# Reading a minibinder's interface with a bacterial DUF924 protein

A phenylalanine on a loop, right after a tryptophan, marks the site on our target, a bacterial DUF924 domain-containing protein. Several side chains of a 64-residue minibinder gather around its ring.

Target sequence: MNNKSITPDDILEYWFSEKSKQYWFASTLEIDNEIREKYEDIWDRAASGELNDWQDSAEGSLALIIIFDQFPLNMFRGYAKAFKTESMGIEVALNAINNGFDEELSNEVEQLFLFMPLMHSENLDHQNLQVYLFEKYNFNLDFSVHHRNIVKKFGRFPHRNEILGRMSTMEELDYLLSDGSFRG

Starting binder: MKEFIPKEEVIKRLEKIIKFIKEYRVFEGQIPYLEKFLEEVKSKKSDELPAENLMGVFPEYFFS

Predicted starting complex, target first:
Amino acid sequence: MNNKSITPDDILEYWFSEKSKQYWFASTLEIDNEIREKYEDIWDRAASGELNDWQDSAEGSLALIIIFDQFPLNMFRGYAKAFKTESMGIEVALNAINNGFDEELSNEVEQLFLFMPLMHSENLDHQNLQVYLFEKYNFNLDFSVHHRNIVKKFGRFPHRNEILGRMSTMEELDYLLSDGSFRG
Amino acid sequence: MKEFIPKEEVIKRLEKIIKFIKEYRVFEGQIPYLEKFLEEVKSKKSDELPAENLMGVFPEYFFS
């Protein structure tokens, strides 16, 4: 439908709907295709900078984060392209936190998604920030420290090595085998 | 990447996700959805399922 623009509310209504929640951790081909059909165009527009003014609000920032950080995992599953806009999601999260937008979100799950790009980051400073935020909001600190420990130890997430075409070190291979039930 | 994955592997991955959420107690509201999906997978007669549906939804990718 090209007679109405997609808004931040459209993204948030879709992602936080009871339907979408079912698939956050375990999607299907049907759902991945639906997200791609509905939102690949807006992802392209966001990646080009066309939607940067969505960062003027907490809701707009969160919607951009869903577009940059979450939708690619569905749309481009199995490809390095799934991570192409991770850095853009990080920048939106940093800007949102700097503007205090995390404090405007009263829903814990929305705050978790706002911080998710920092948790996804292979940069230790971003990991330190997400640990601080988890402490600030009294979220489970062991969860956030777990993610930081991986980046602190390896400088990256070894589970991404194969999809990104990165050679694993022997230490990373040992880690992947010890935790390898998620590798397949 | 294979187009299909053994049903037993899908079950194993879902059980791991559920265990992860329970251990760290983040996103606990997702447990009923995941348990429902797990039961649906267990009830399927086929020994194989489309692999592409689960390759990008590991706790490490979603959270890291």

That ring is target Phe25. Every structure and binding effect here comes from computation, with nothing measured at the bench. All substitutions are in the binder, and each mutant is compared with the running best, which changes only where stated.

## 1. Positions 12 and 61

What happens with serine in place of Lys12, in helix 1, and methionine in place of Tyr61, in helix 3?

Result: Predicted affinity holds level. Neither residue at 12 keeps a target contact. Tyr61 only grazes target Leu73 and His120, whereas methionine settles against target Phe25 and Phe113, with no net benefit.

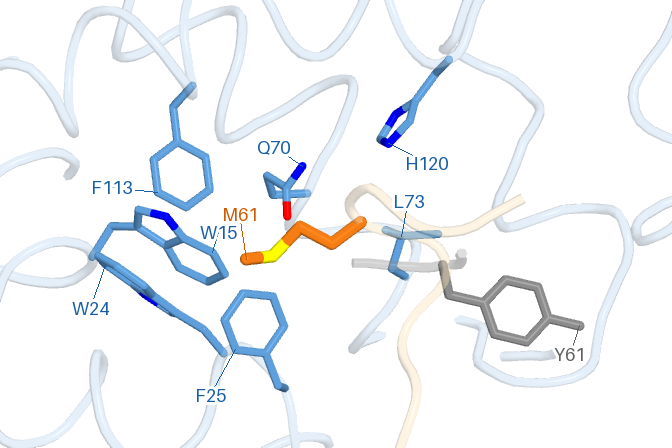
Methionine (new, orange) in place of Tyr61 (old, gray, overlaid on the new pose), with target Phe25, Leu73 and Phe113 in blue. Only one of the repeated predictions is pictured each time, with dashes for its possible hydrogen bonds; only those that persist from model to model count as bonds in the text.

## 2. Positions 24 and 26

How about lysine in place of Tyr24, ending helix 1, and leucine in place of Val26, in the following loop?

Result: Predicted affinity falls. Tyr24 lies against target Asp142, Phe143 and His146, hydrogen-bonding to the histidine, while Val26 meets target Leu112 and Phe143. The mutant cannot be placed reliably. Lysine may be a poor stand-in for a ring, but this pair cannot settle that.

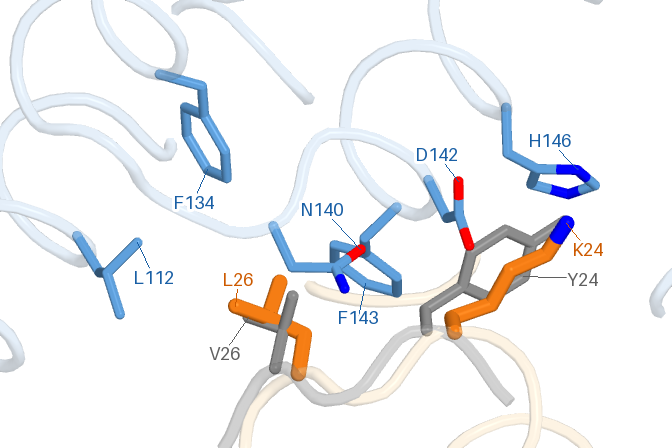
Lysine and leucine in place of Tyr24 and Val26, with target Leu112, Phe143 and His146.

## 3. Positions 27 and 53

What do two loop substitutions do, histidine in place of Phe27 and lysine in place of Asn53?

Result: Predicted affinity falls steeply, and the pose becomes uncertain. Phe27 sits among target Trp24, Phe25, Leu112, Phe113 and Met116, while Asn53 only skims the target. A polar histidine plausibly suits that hydrophobic pocket poorly, though lysine may contribute.

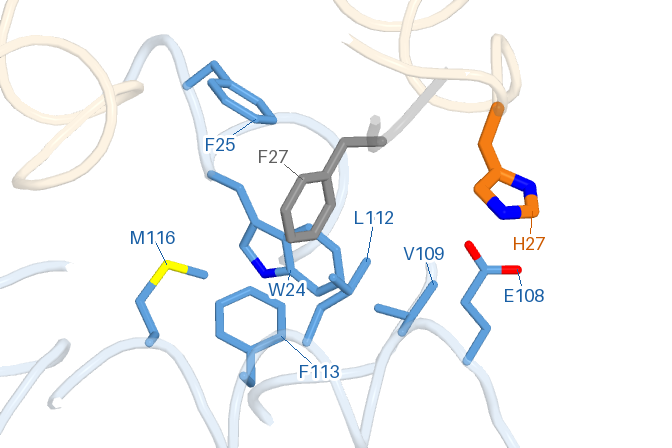
Histidine in place of Phe27, overlaid on the earlier pose, with target Trp24, Phe25 and Phe113.

## 4. Positions 37 and 55

And leucine in place of Phe37, in helix 2, with valine in place of Met55, in the following loop?

Result: Predicted affinity rises, and this mutant becomes the running best. Met55 hardly reaches target Arg77; valine nestles against target Ser27, Thr28, Leu29 and Arg77, with a backbone-to-backbone hydrogen bond to the serine. Leucine loosens contact with target Ala26, so the loop seems the likelier source of the gain, though neither substitution is tested alone.

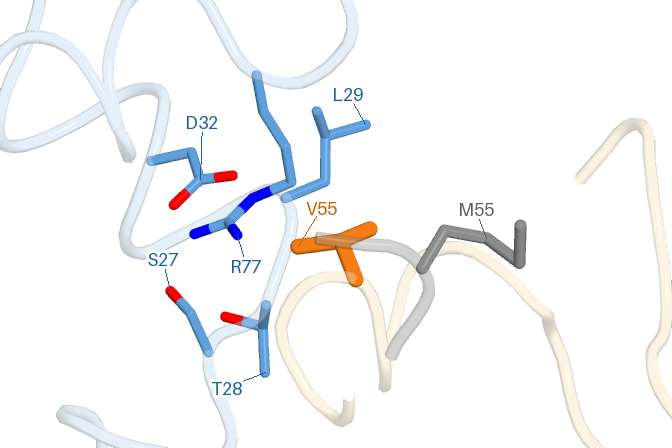
Valine in place of Met55, the old binder overlaid on the new pose, with target Ser27, Thr28, Leu29 and Arg77.

## 5. Positions 26 and 61

What would you expect from leucine in place of Val26 and arginine in place of Tyr61?

Result: Predicted affinity is about unchanged. Leucine keeps valine's partners. Position 61 leaves target Phe83 and Ile163 and hydrogen-bonds to target Gln70, Asn74 and the Trp24 backbone. The cost of burying a charge may offset those bonds, as may the contacts lost with target Phe143 and His146.

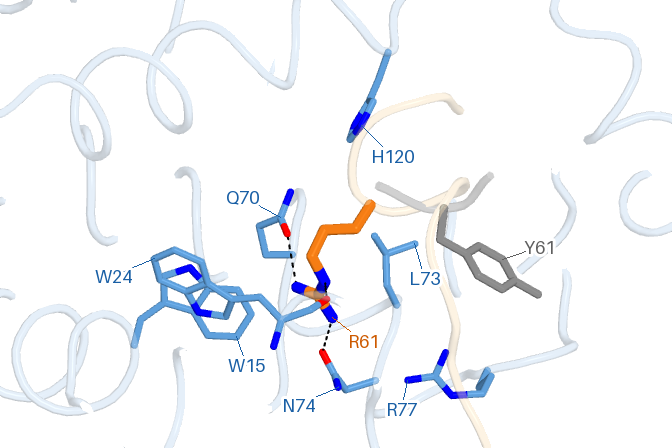
Arginine in place of Tyr61, with target Trp24, Gln70 and Asn74.

## 6. Position 26

What does leucine in place of Val26 do alone?

Result: Predicted affinity stays level. Either aliphatic side chain rests on target Leu112 and Phe143, although binder Tyr24 now loses target His146. This tolerance points toward lysine as the trouble in mutant 2.

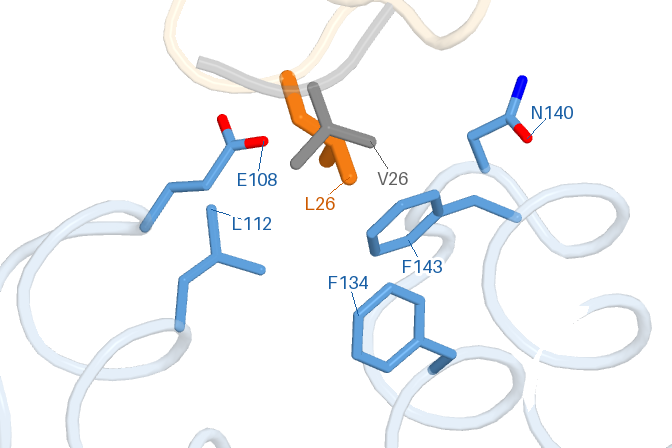
Leucine in place of Val26, with target Leu112 and Phe143.

## 7. Positions 20 and 27

What follows from aspartate in place of Phe20, in helix 1, and tyrosine in place of Phe27?

Result: There is a large fall in predicted affinity, with no dependable pose. Aspartate removes a ring that leans on target Phe143, and tyrosine adds a hydroxyl to the ring occupying the hydrophobic pocket. Either could be costly.

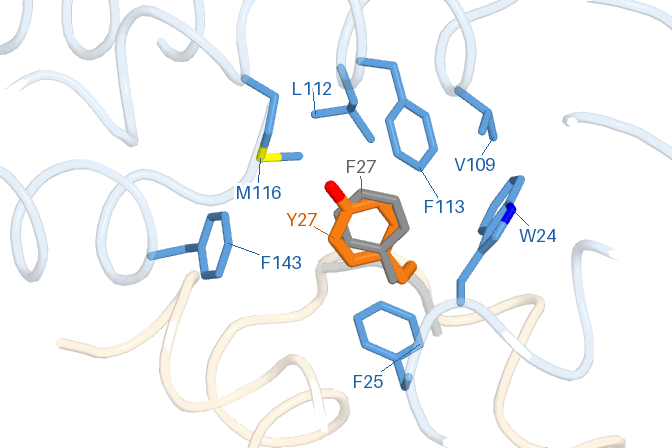
Tyrosine in place of Phe27, with target Trp24, Leu112, Phe113 and Met116.

## 8. Positions 33 and 57

How does the binder fare with lysine in place of Tyr33, in helix 2, and phenylalanine in place of loop residue Val57?

Result: Predicted affinity falls sharply. Tyr33 hydrogen-bonds to target Glu18 and touches target Gln22, while Val57 rests on target Ala26. Losing the tyrosine or crowding the loop could be responsible, but the mutant's placement is too uncertain to say.

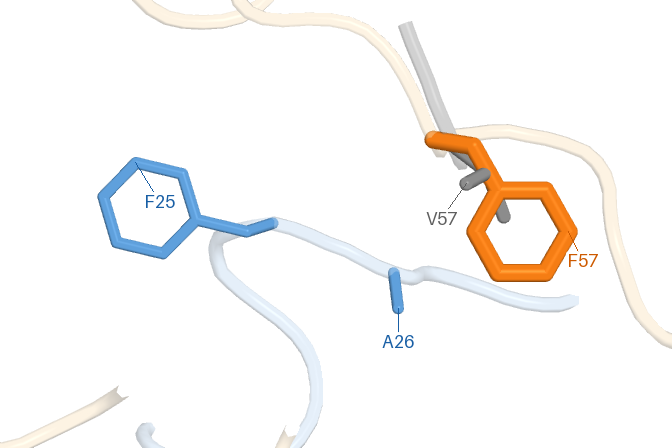
Phenylalanine in place of Val57, with target Phe25 and Ala26.

## 9. Positions 24 and 61

What about phenylalanine in place of Tyr24, with arginine in place of Tyr61?

Result: Predicted affinity scarcely moves. In a shifted pose, phenylalanine keeps tyrosine's packing partners without its hydrogen bonds, suggesting that the ring matters more than the hydroxyl. Arginine again bonds to target Gln70 and Asn74, but sits near the like charge of target Arg77.

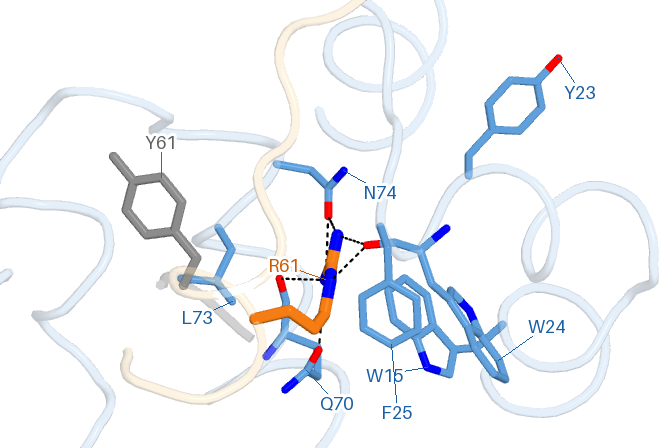
Arginine in place of Tyr61, with target Trp15, Phe25, Gln70 and Asn74.

## 10. Positions 57 and 59

Which way do we go with methionine in place of Val57 and tryptophan in place of Pro59, in helix 3?

Result: Predicted affinity falls. Position 57 trades target Ala26 for Leu73, and tryptophan keeps proline's contact with target Phe182 while adding Gly184. Contacts with target Leu29 and His159 disappear elsewhere, so the added bulk may disturb neighbouring residues.

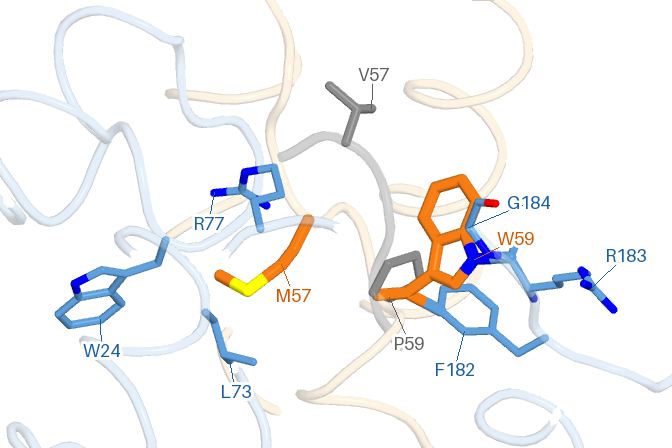
Methionine and tryptophan in place of Val57 and Pro59, the old binder overlaid on the new pose, with target Leu73, Phe182 and Gly184.

## 11. Positions 16 and 25

What comes of arginine in place of Lys16, in helix 1, and glycine in place of loop residue Arg25?

Result: The pair brings a fall in predicted affinity. Arginine retains target Phe182 and adds a hydrogen bond to the backbone of target Asp179. Position 25 only brushes target Asn140 either way, but binder Val26 loses target Leu112, perhaps because glycine slackens the loop.

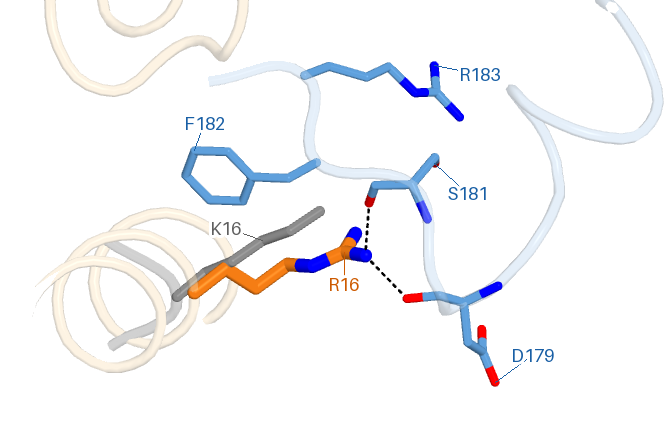
Arginine in place of Lys16, with target Asp179 and Phe182.

## 12. Position 64

What does arginine in place of Ser64 do at the binder's tail?

Result: Predicted affinity remains much the same. The last residue keeps target His159, leaves target Phe157 and moves its backbone hydrogen bond from target Arg160 to His120, apparently an even trade.

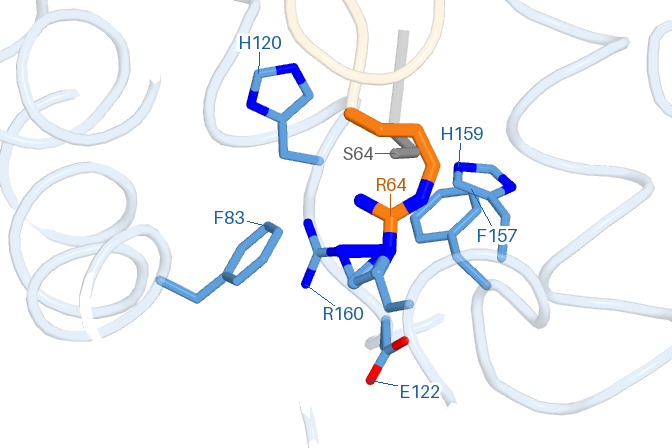
Arginine in place of Ser64, with target His120, Phe157, His159 and Arg160.

## 13. Position 54

And tyrosine in place of Leu54, in the loop before helix 3?

Result: Predicted affinity rises sharply, and tyrosine joins the running best. The contacts do not explain it: both residues merely graze target Ser27, binder Val55 loses its backbone bond to that serine, and binder Phe20 leaves target Phe143.

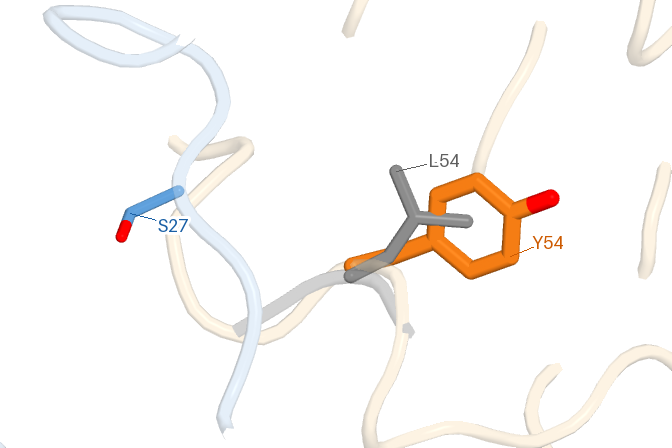
Tyrosine in place of Leu54, with target Ser27.

## 14. Positions 58 and 61

What happens with aspartate in place of loop residue Phe58 and isoleucine in place of Tyr61?

Result: Predicted affinity rises, and both substitutions are carried forward. Position 58 has no lasting target contact before or after. Position 61 moves from target Leu73 to Phe25, and the binder's tail gains contacts with target His146, Phe157 and His159. Isoleucine may seat helix 3 better, but methionine also reaches target Phe25 in mutant 1 without a gain, so aspartate may matter too.

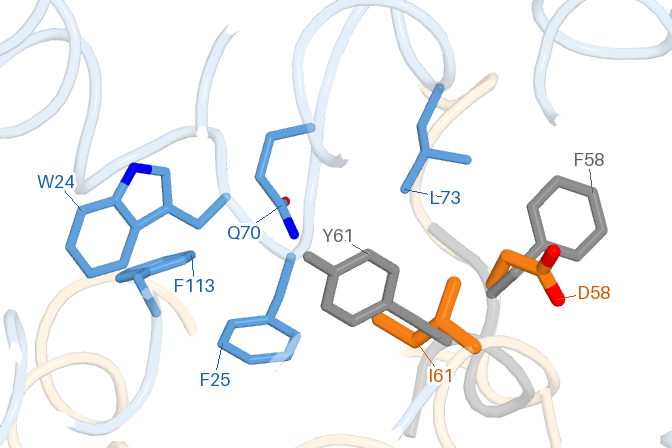
Isoleucine and aspartate in place of Tyr61 and Phe58, with target Phe25, Leu73 and Phe113.

## 15. Positions 17 and 27

What do you expect from proline in place of Ile17, in helix 1, and aspartate in place of Phe27?

Result: Predicted affinity falls a long way. Proline still touches target Phe25, but aspartate all but abandons the pocket, the pose shifts, and hydrogen bonds to target Glu18 and Lys21 go. A charge probably fits poorly among those hydrophobic residues, and proline may also strain the helix.

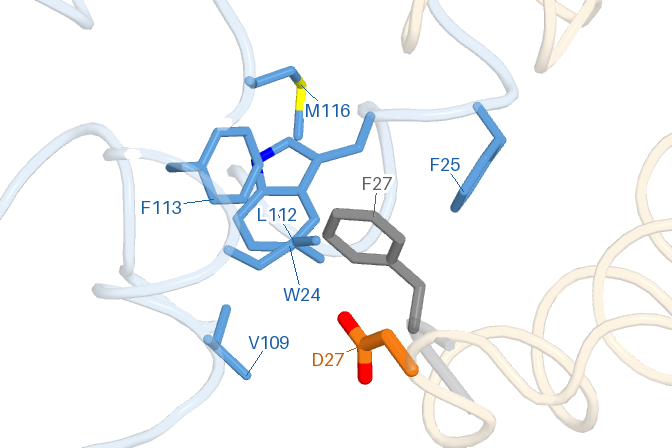
Aspartate in place of Phe27, with target Trp24, Val109 and Phe113.

## 16. Position 30

How about histidine in place of Gln30, in helix 2?

Result: Predicted affinity falls. Histidine preserves glutamine's hydrogen bond to the target Lys21 backbone and its contacts with target Trp24 and Phe25. It also leans on that lysine, which binder Tyr33 no longer touches. The stiffer ring may displace its neighbour, though the evidence is thin.

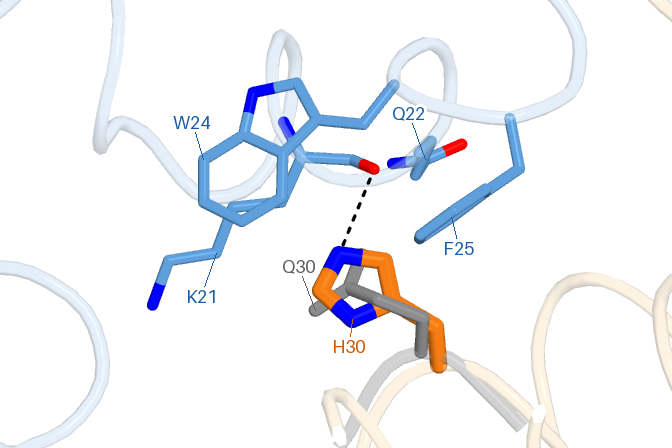
Histidine in place of Gln30, with target Lys21, Trp24 and Phe25.

## 17. Positions 23 and 60

What of tryptophan in place of Glu23, in helix 1, and glutamine in place of Glu60, in helix 3?

Result: The mutant's predicted affinity falls. Unlike Glu23, tryptophan engages target Asp142, Phe143 and His146, while glutamine keeps target His159 and adds Phe182 and Arg183. Contacts elsewhere with target Phe25, His146 and Ser181 are lost, which may outweigh the additions.

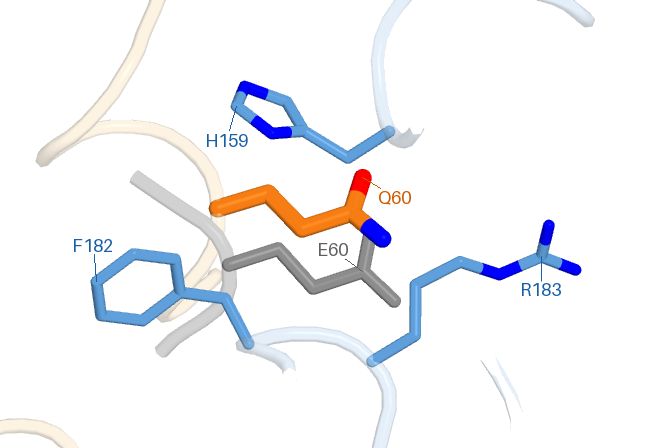
Glutamine in place of Glu60, with target His159, Phe182 and Arg183.

## What does this target want?

The best design is mutant 14, carrying Leu37, Tyr54, Val55, Asp58 and Ile61. Its predicted affinity is far above the start's, and its interface is modelled with confidence.

Final binder: MKEFIPKEEVIKRLEKIIKFIKEYRVFEGQIPYLEKLLEEVKSKKSDELPAENYVGVDPEIFFS

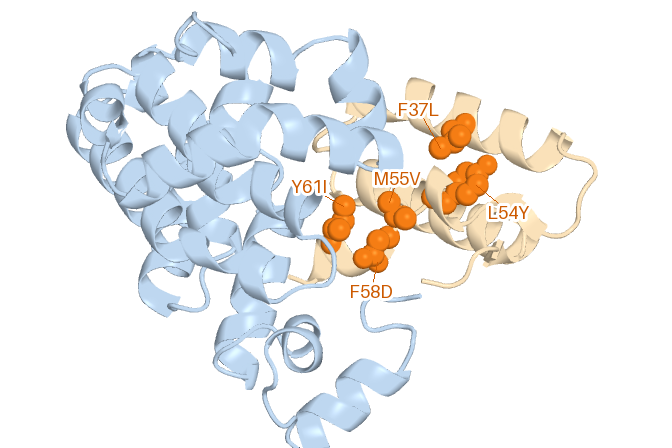
The final complex, with the target pale blue, the binder pale orange and side chains that differ from the start as orange spheres.

The predictions favor hydrophobic cover for target Phe25, supplied by binder Ile17, Ile21, Leu34, Ile61 and Phe62, with binder Phe27 filling the adjoining pocket. Nearby on the binder, they favor an aromatic ring at 24, valine or leucine at 26, and hydrogen-bonding Gln30 and Tyr33. Further along, they favor Tyr54, for unclear reasons, compact valines at 55 and 57, and Asp58 paired with Ile61.

They disfavor histidine at 30 and every mutant with a more polar residue at 27, although each of those carries a second substitution. With the same caution, they argue against lysine at 24, glycine at 25 and extra bulk at 57 and 59. Added contacts alone are a poor guide to predicted affinity here, because they often arrive as others are lost.